# Fitting a nanobody to a lysine- and arginine-rich face of TsaE

This site on TsaE, a tRNA threonylcarbamoyladenosine biosynthesis protein from Actinomycetes, poses a problem of mixed chemistry. Its helices and loops set lysine and arginine side chains among small aliphatic patches and exposed backbone, so a binder must cover nonpolar surface while leaving charged and polar groups satisfied.

Target sequence: MQQFGLKLAANLQIGDLIILEGPLGAGKTRLAQSIGKGLLVKSEITSPTFVIVKNYQGRTPFIHADAYRLLDSPIGGLQDLDLDTENSVTVVEWGKNFANQLNDQYLQITISIIDEFKRELKVSSVGERWKSLNL

Starting nanobody: QVQLQESGGGLVQAGGSLRLSCAASGYIFRIESSGWYRQAPGKEREFVAAITSSGRTNYADSVKGRFTISRDNAKNTVYLQMNSLKPEDTAVYYCAALIFNGEAGVYWGQGTQVTVSS

A model of the two together, with the target as the first chain:
Amino acid sequence: MQQFGLKLAANLQIGDLIILEGPLGAGKTRLAQSIGKGLLVKSEITSPTFVIVKNYQGRTPFIHADAYRLLDSPIGGLQDLDLDTENSVTVVEWGKNFANQLNDQYLQITISIIDEFKRELKVSSVGERWKSLNL
Amino acid sequence: QVQLQESGGGLVQAGGSLRLSCAASGYIFRIESSGWYRQAPGKEREFVAAITSSGRTNYADSVKGRFTISRDNAKNTVYLQMNSLKPEDTAVYYCAALIFNGEAGVYWGQGTQVTVSS
């Protein structure tokens, strides 16, 4: 998990959107922490579930959001929060349903639980930005 | 065991200049990015500047136009040229780097004190 996040962060640039999917406890926040660490964010990155969005500064501005509480909303979404995704690297946990509101191009990482100590990561992408990704 | 070592800190009068260095030692395959943070007494650690392996730079608004980050790939060293120093720049300056040496890792130096007197 951590090595993947660090290697992904080496490829990131301002404007990039990363969507994290997977069941509760799969490690989405841990992967977000690893991405932030690879962007040289020093501050402790903590789950934004209750506040929905947290902003950090590393070698780029870094937005960490958790859209779980928005999944049952019939109106509104992450776009109502005035996120500066154009000038940041943005990671959204539970963000699949909101991805196209934020960017026409994004990377999705789906985490599956294999057992207590093993996870599987499936990587899929939308848009030309991500076609040359080599992890 | 990769280590980062800062140097070049010290005492300087307002309006003066300092050049910080951060040398990486140990087994290093590649440095992907390097950066500087600073922490003043009683304040949270804040971002100052960063540079990527491709040469892209980013600066905190408070230092734009006064500080310049650069790197020397042959020496595995990153520099921070600090000009037009202000008392508000007084802090411990820390370097950090994302380094590949068989696996990816993020490393932090011990810090170097910069004190700007008025």
């Amino acid at each position: 998990m951590q090595q993947f996040g660090l290697k992904l962060a080496a490829n990131l640039q301002i404007g990039d959107l990363i969507i994290l999917e997977g069941p509760l406890g799969a490690g989405k926040t841990r992967l977000a922490q690893s991405i932030g660490k690879g962007l040289l964010v020093k501050s402790e990155i903590t789950s934004p579930t209750f506040v929905i969005v947290k902003n950090y500064q590393g070698r780029t501005p870094f937005i960490h959001a958790d859209a779980y509480r928005l999944l049952d909303s019939p109106i509104g979404g992450l776009q109502d929060l005035d996120l500066d995704t154009e000038n940041s690297v943005t990671v959204v946990e539970w963000g699949k349903n909101f991805a196209n509101q934020l960017n026409d191009q994004y990377l999705q990482i789906t985490i599956s639980i294999i057992d207590e100590f093993k996870r599987e990561l499936k990587v899929s992408s939308v848009g030309e930005r991500w076609k040359s990704l080599n992890l | 065991q990769v280590q980062l070592q800062e140097s070049g800190g010290g005492l300087v009068q307002a309006g003066g200049s300092l050049r910080l260095s951060c040398a990486a030692s140990g087994y290093i395959f590649r440095i992907e990015s390097s950066g500087w943070y600073r922490q003043a007494p009683g304040k949270e650690r804040e971002f100052v500047a960063a540079i990527t392996s491709s040469g892209r730079t980013n600066y905190a608004d408070s230092v734009k136009g006064r500080f310049t980050i650069s790197r020397d790939n042959a020496k595995n060293t990153v520099y921070l040229q600090m000009n037009s120093l202000k008392p508000e720049d007084t802090a411990v300056y820390y370097c950090a780097a994302l380094i590949f040496n068989g696996e990816a890792g993020v490393y932090w130096g011990q810090g170097t004190q910069v004190t700007v007197s008025s």

Residues are numbered sequentially along each chain, without an antibody numbering scheme. All structures and outcomes here are model predictions, and experiments might disagree.

At the outset, the binder's CDR3 lies along target helix residues Q3, L6, K7, A10, K37 and G38. Its CDR2 meets target R59 and Q13, while framework residues cover target L40, K42 and Q57 to R59. Each mutant is compared with the parent sequence, the best design up to that point.

## 1. G105W

Should the binder carry G105W, its predicted affinity falls sharply. In the parent sequence, this CDR3 glycine only grazes target L6, and the mutant cannot be placed reliably on the target. The indole may be too bulky here, or the loop may need glycine's backbone freedom.

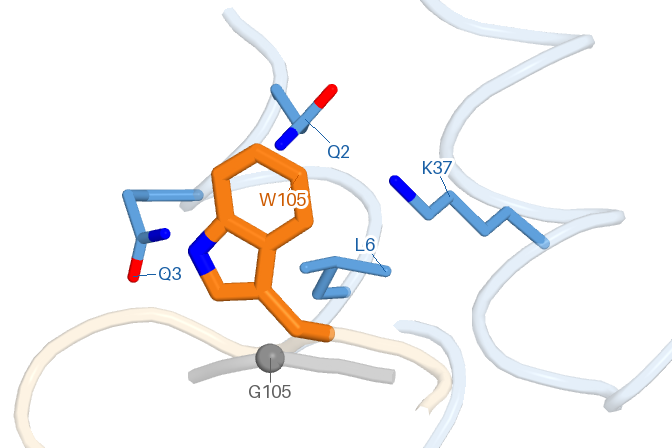
G105W laid onto the parent's pose near target Q3, L6 and K37, with the old side chain gray, the new one orange and target residues blue. In every panel, a dashed line is a polar contact in that particular model; only those that persist from model to model count as bonds in the text.

## 2. E32N

The E32N substitution greatly reduces predicted affinity. The CDR1 glutamate rests against target A10, whereas the asparagine mutant yields no dependable complex. Losing a methylene and a negative charge could matter on this basic surface, although no salt bridge from E32 supports that reading.

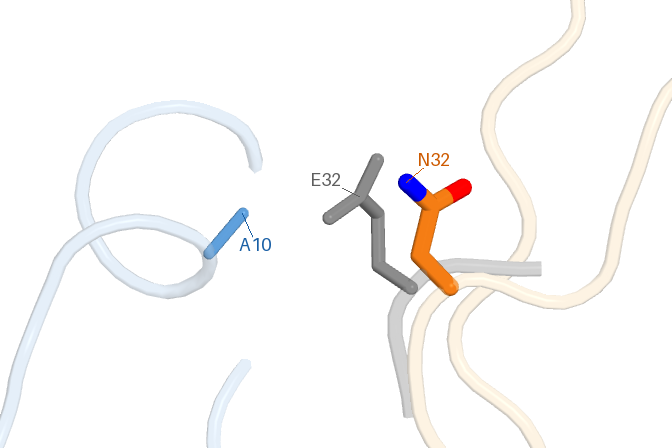
E32N laid onto the parent's pose beside target A10.

## 3. A50L

For A50L, the computed verdict is strongly destabilizing for binding. The methyl group of this CDR2 alanine sits against target R59, and with leucine the binding arrangement becomes uncertain. The arginine probably leaves too little room for a longer, branched side chain.

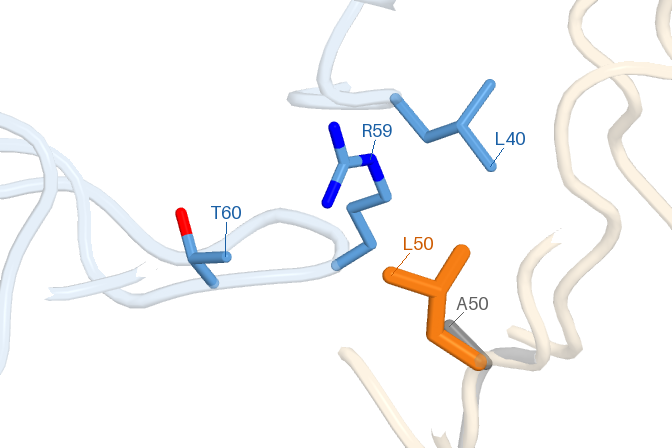
A50L laid onto the parent's pose near target L40, R59 and T60.

## 4. R56Y

With R56Y in CDR2, the binder's predicted affinity rises. The arginine's hydrogen bond to target Q13 gives way to contact between the tyrosine and target I14. An aromatic ring suits an aliphatic neighbor, and removing a positive charge may also help near a basic site. R56Y is carried forward into the parent sequence.

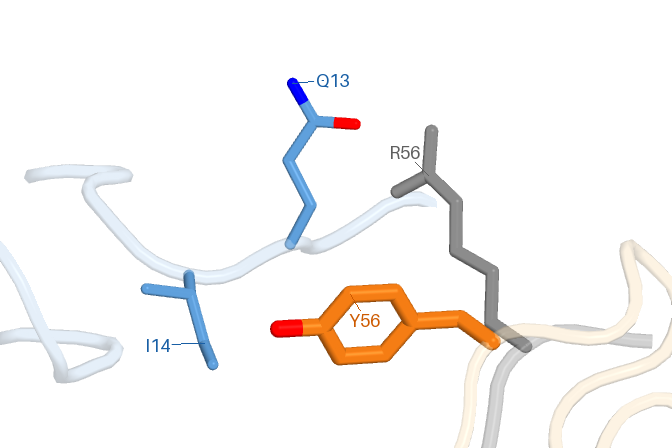
R56Y with target Q13 and I14.

## 5. T52V

The T52V substitution is roughly neutral for predicted affinity. Valine has nearly the shape of threonine and keeps this CDR2 position against target R59, suggesting that the hydroxyl is dispensable. Binder Y56 loses its contact with target I14 at no evident cost. The parent sequence keeps T52.

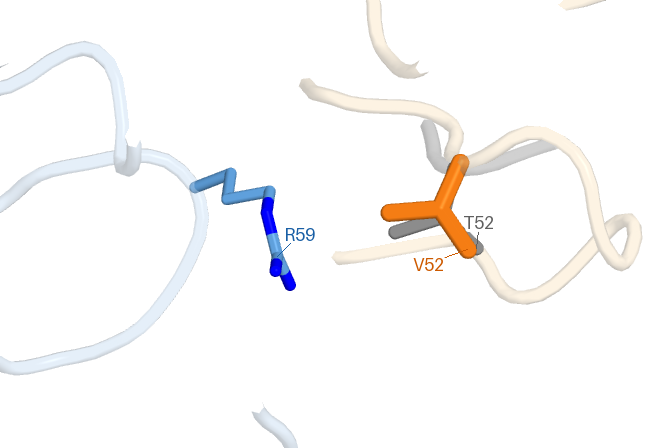
T52V beside target R59.

## 6. N58D

The computed verdict on N58D is about neutral for binding. This CDR2 asparagine lies against target R59 and hydrogen-bonds to its backbone, while aspartate only skims target Q57, R59, T60 and P61. Binder Y56 again leaves target I14. No salt bridge forms, though general attraction to the basic surface might offset the losses. N58 stays.

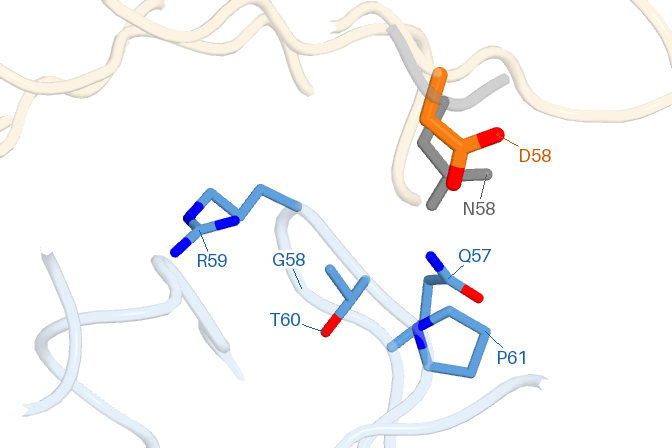
N58D beside the target stretch from Q57 to P61.

## 7. L98M

If the binder carries L98M, its affinity is expected to fall. Both side chains at this CDR3 position meet target A10 and G38, so the contacts alone do not explain the decline. Branched leucine may fit this surface more snugly than flexible methionine. The parent sequence is unchanged.

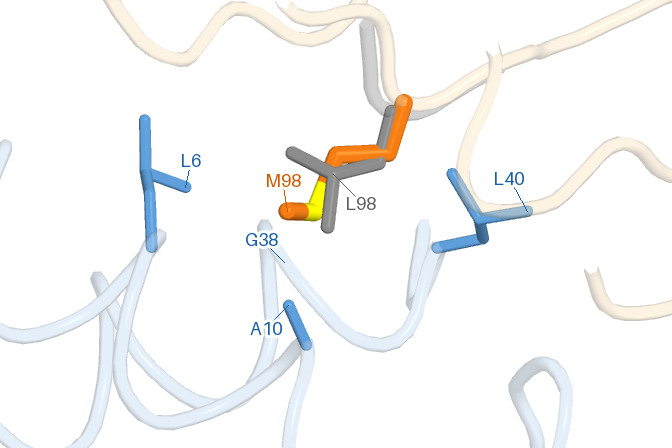
L98M among target L6, A10, G38 and L40.

## 8. S33Y

The S33Y substitution lowers predicted affinity by a large margin. The CDR1 serine lightly brushes target G38, L40 and R59; tyrosine presses against them and hydrogen-bonds to the G38 backbone. Binder Y37 and A96 also gain contact with target L40.

Meanwhile, binder T52 parts from target R59, binder Y56 from target I14, and binder L98 from target G38. The ring seems to win its contacts by disturbing the surrounding fit, and it is not retained.

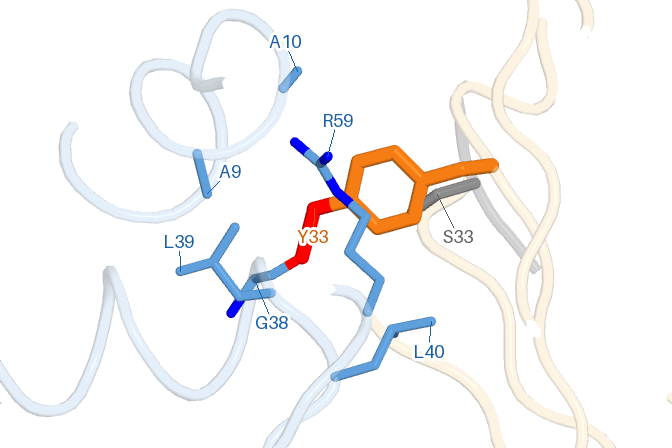
S33Y with target G38, L40 and R59.

## 9. S33V

S33V is modelled as destabilizing for binding, though less severely than S33Y. Valine turns serine's glancing approach to target L40 and R59 into firmer contact, which leaves the decline unexplained. Serine's hydroxyl or backbone preferences may help shape CDR1. The parent sequence keeps S33.

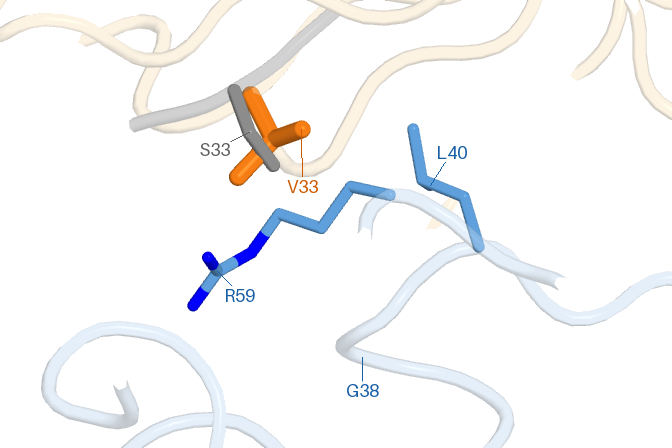
S33V near target G38, L40 and R59.

## 10. A104I

Should the binder carry A104I, its predicted affinity drops steeply. Like alanine, isoleucine at this CDR3 position touches target L6 and keeps a backbone hydrogen bond to target Q3, and it also reaches target K7. Nothing lost accounts for the result, but a bulky, β-branched residue may strain the loop against the helix. A104 remains.

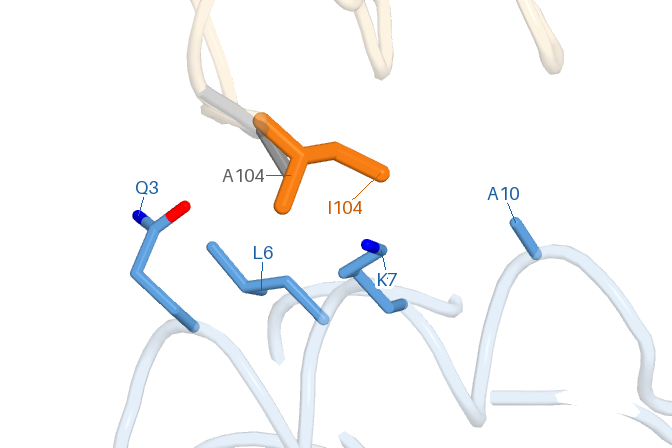
A104I against target Q3, L6, K7 and A10.

## 11. E103S

The E103S substitution leaves predicted affinity about where it was. In the current parent sequence, this CDR3 glutamate hydrogen-bonds to target Q3, which serine scarcely reaches. The bond apparently contributes little, as is common where water competes for polar groups. The mutation is not adopted.

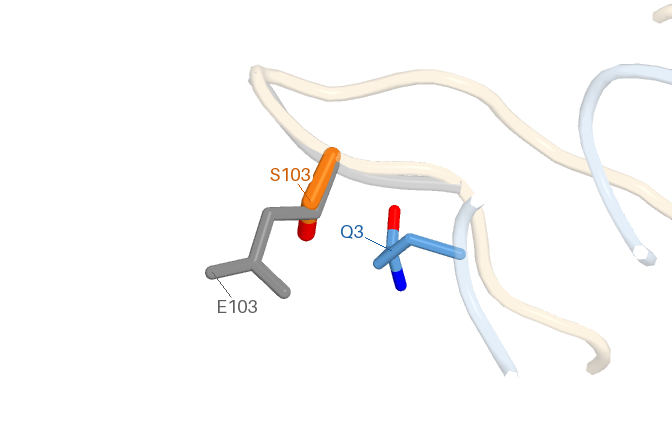
E103S beside target Q3.

## 12. V106E

For V106E, the prediction is marked destabilization of binding. This CDR3 valine nestles against target K37 and L40, and the glutamate mutant has no well-defined bound position. Although a lysine is nearby, the spot probably calls for nonpolar contact, and a carboxylate would be costly to bury beside leucine.

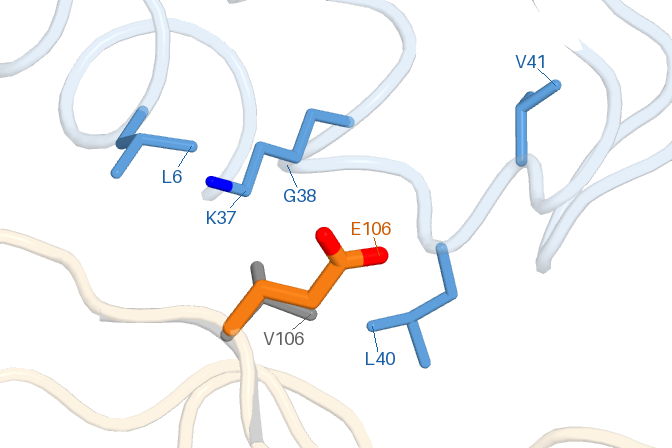
V106E laid onto the parent's pose near target L6, K37 and L40.

## 13. S33G

With S33G, the binder's expected affinity falls sharply. Serine makes only slight contact with target G38, L40 and R59, yet removing its side chain leaves no trustworthy model of the complex. Since tyrosine and valine also fare worse, simple crowding cannot be the whole explanation. A role for serine in holding CDR1's shape would fit all these mutants.

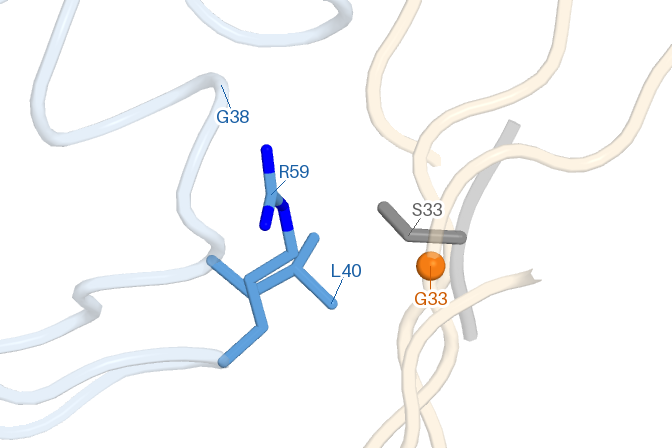
S33G near target G38, L40 and R59.

## 14. G35V

The G35V substitution enhances predicted affinity. Glycine, at the end of CDR1, hardly reaches target L40, while valine meets both L40 and R59. It plausibly fills a gap between the leucine and the arginine's aliphatic stem. The gain comes even though binder Y56 loses target I14 and binder L98 loses target G38. G35V joins R56Y in the parent sequence.

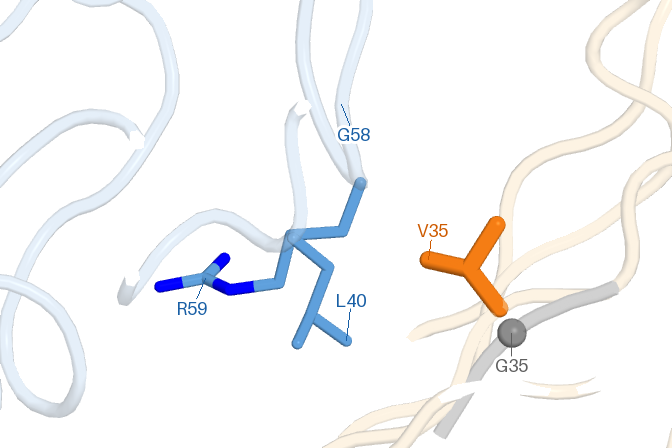
G35V with target L40, G58 and R59.

## 15. L98Q

The computed verdict on L98Q is destabilizing for binding. Glutamine trades leucine's contact with target A10 for a hydrogen bond to the backbone of target L6, which may not repay the cost of desolvating an amide. Taken with L98M, this suggests a preference for a branched, nonpolar side chain. L98 is kept.

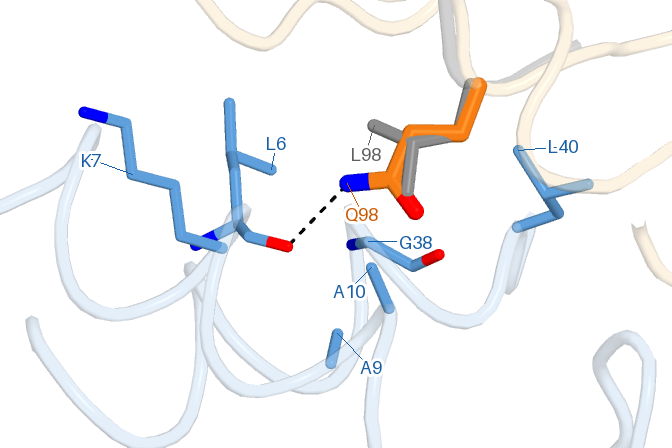
L98Q among target L6, K7, A10 and G38.

The best design overall carries G35V and R56Y. It is predicted to bind far better than the starting nanobody, although confidence in its modelled interface is only moderate.

Final sequence: QVQLQESGGGLVQAGGSLRLSCAASGYIFRIESSVWYRQAPGKEREFVAAITSSGYTNYADSVKGRFTISRDNAKNTVYLQMNSLKPEDTAVYYCAALIFNGEAGVYWGQGTQVTVSS

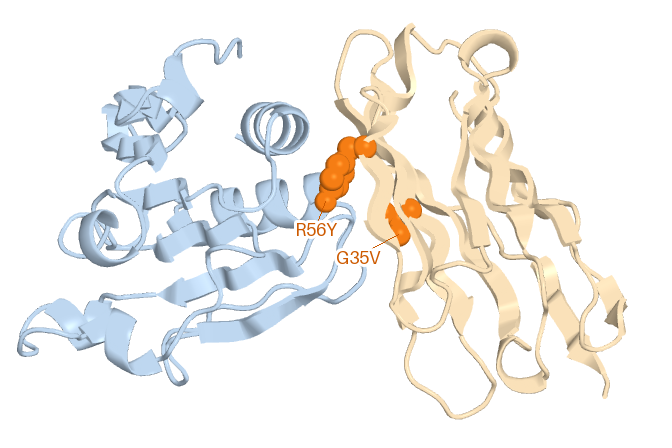
The final complex, with the target pale blue, the binder pale orange and the side chains changed by G35V and R56Y as orange spheres.

## What the predictions favor at this site

The predictions favor compact nonpolar side chains around target L40, R59 and A10. Binder V35 meets L40 and R59, V106 covers K37 and L40, and L98 rests on A10. Binder A50, against R59, and A104, against L6, appear to need to stay small, and A104 adds a backbone hydrogen bond to target Q3.

The binder's framework completes the interface, although it is untested by mutation. Its Y37 hydrogen-bonds to the backbone of target L40 and Q57, its F47 covers target Q57 and G58, and its R45 and W108 lie against target K42.

The models also favor keeping binder E32, S33 and G105, the last two despite their faint contacts. Tyrosine is preferred to arginine at binder position 56, but its contact with target I14 is absent from the final complex, so that contact may not be the reason. Binder positions 52, 58 and 103 tolerate the modest changes tried.

The computed results argue against added bulk at binder positions 33, 50, 104 and 105, a carboxylate at 106, and a flexible or polar replacement at 98. An extra contact or hydrogen bond is not enough on its own: this face of TsaE appears to favor filling an existing gap with a side chain of matching size and chemistry.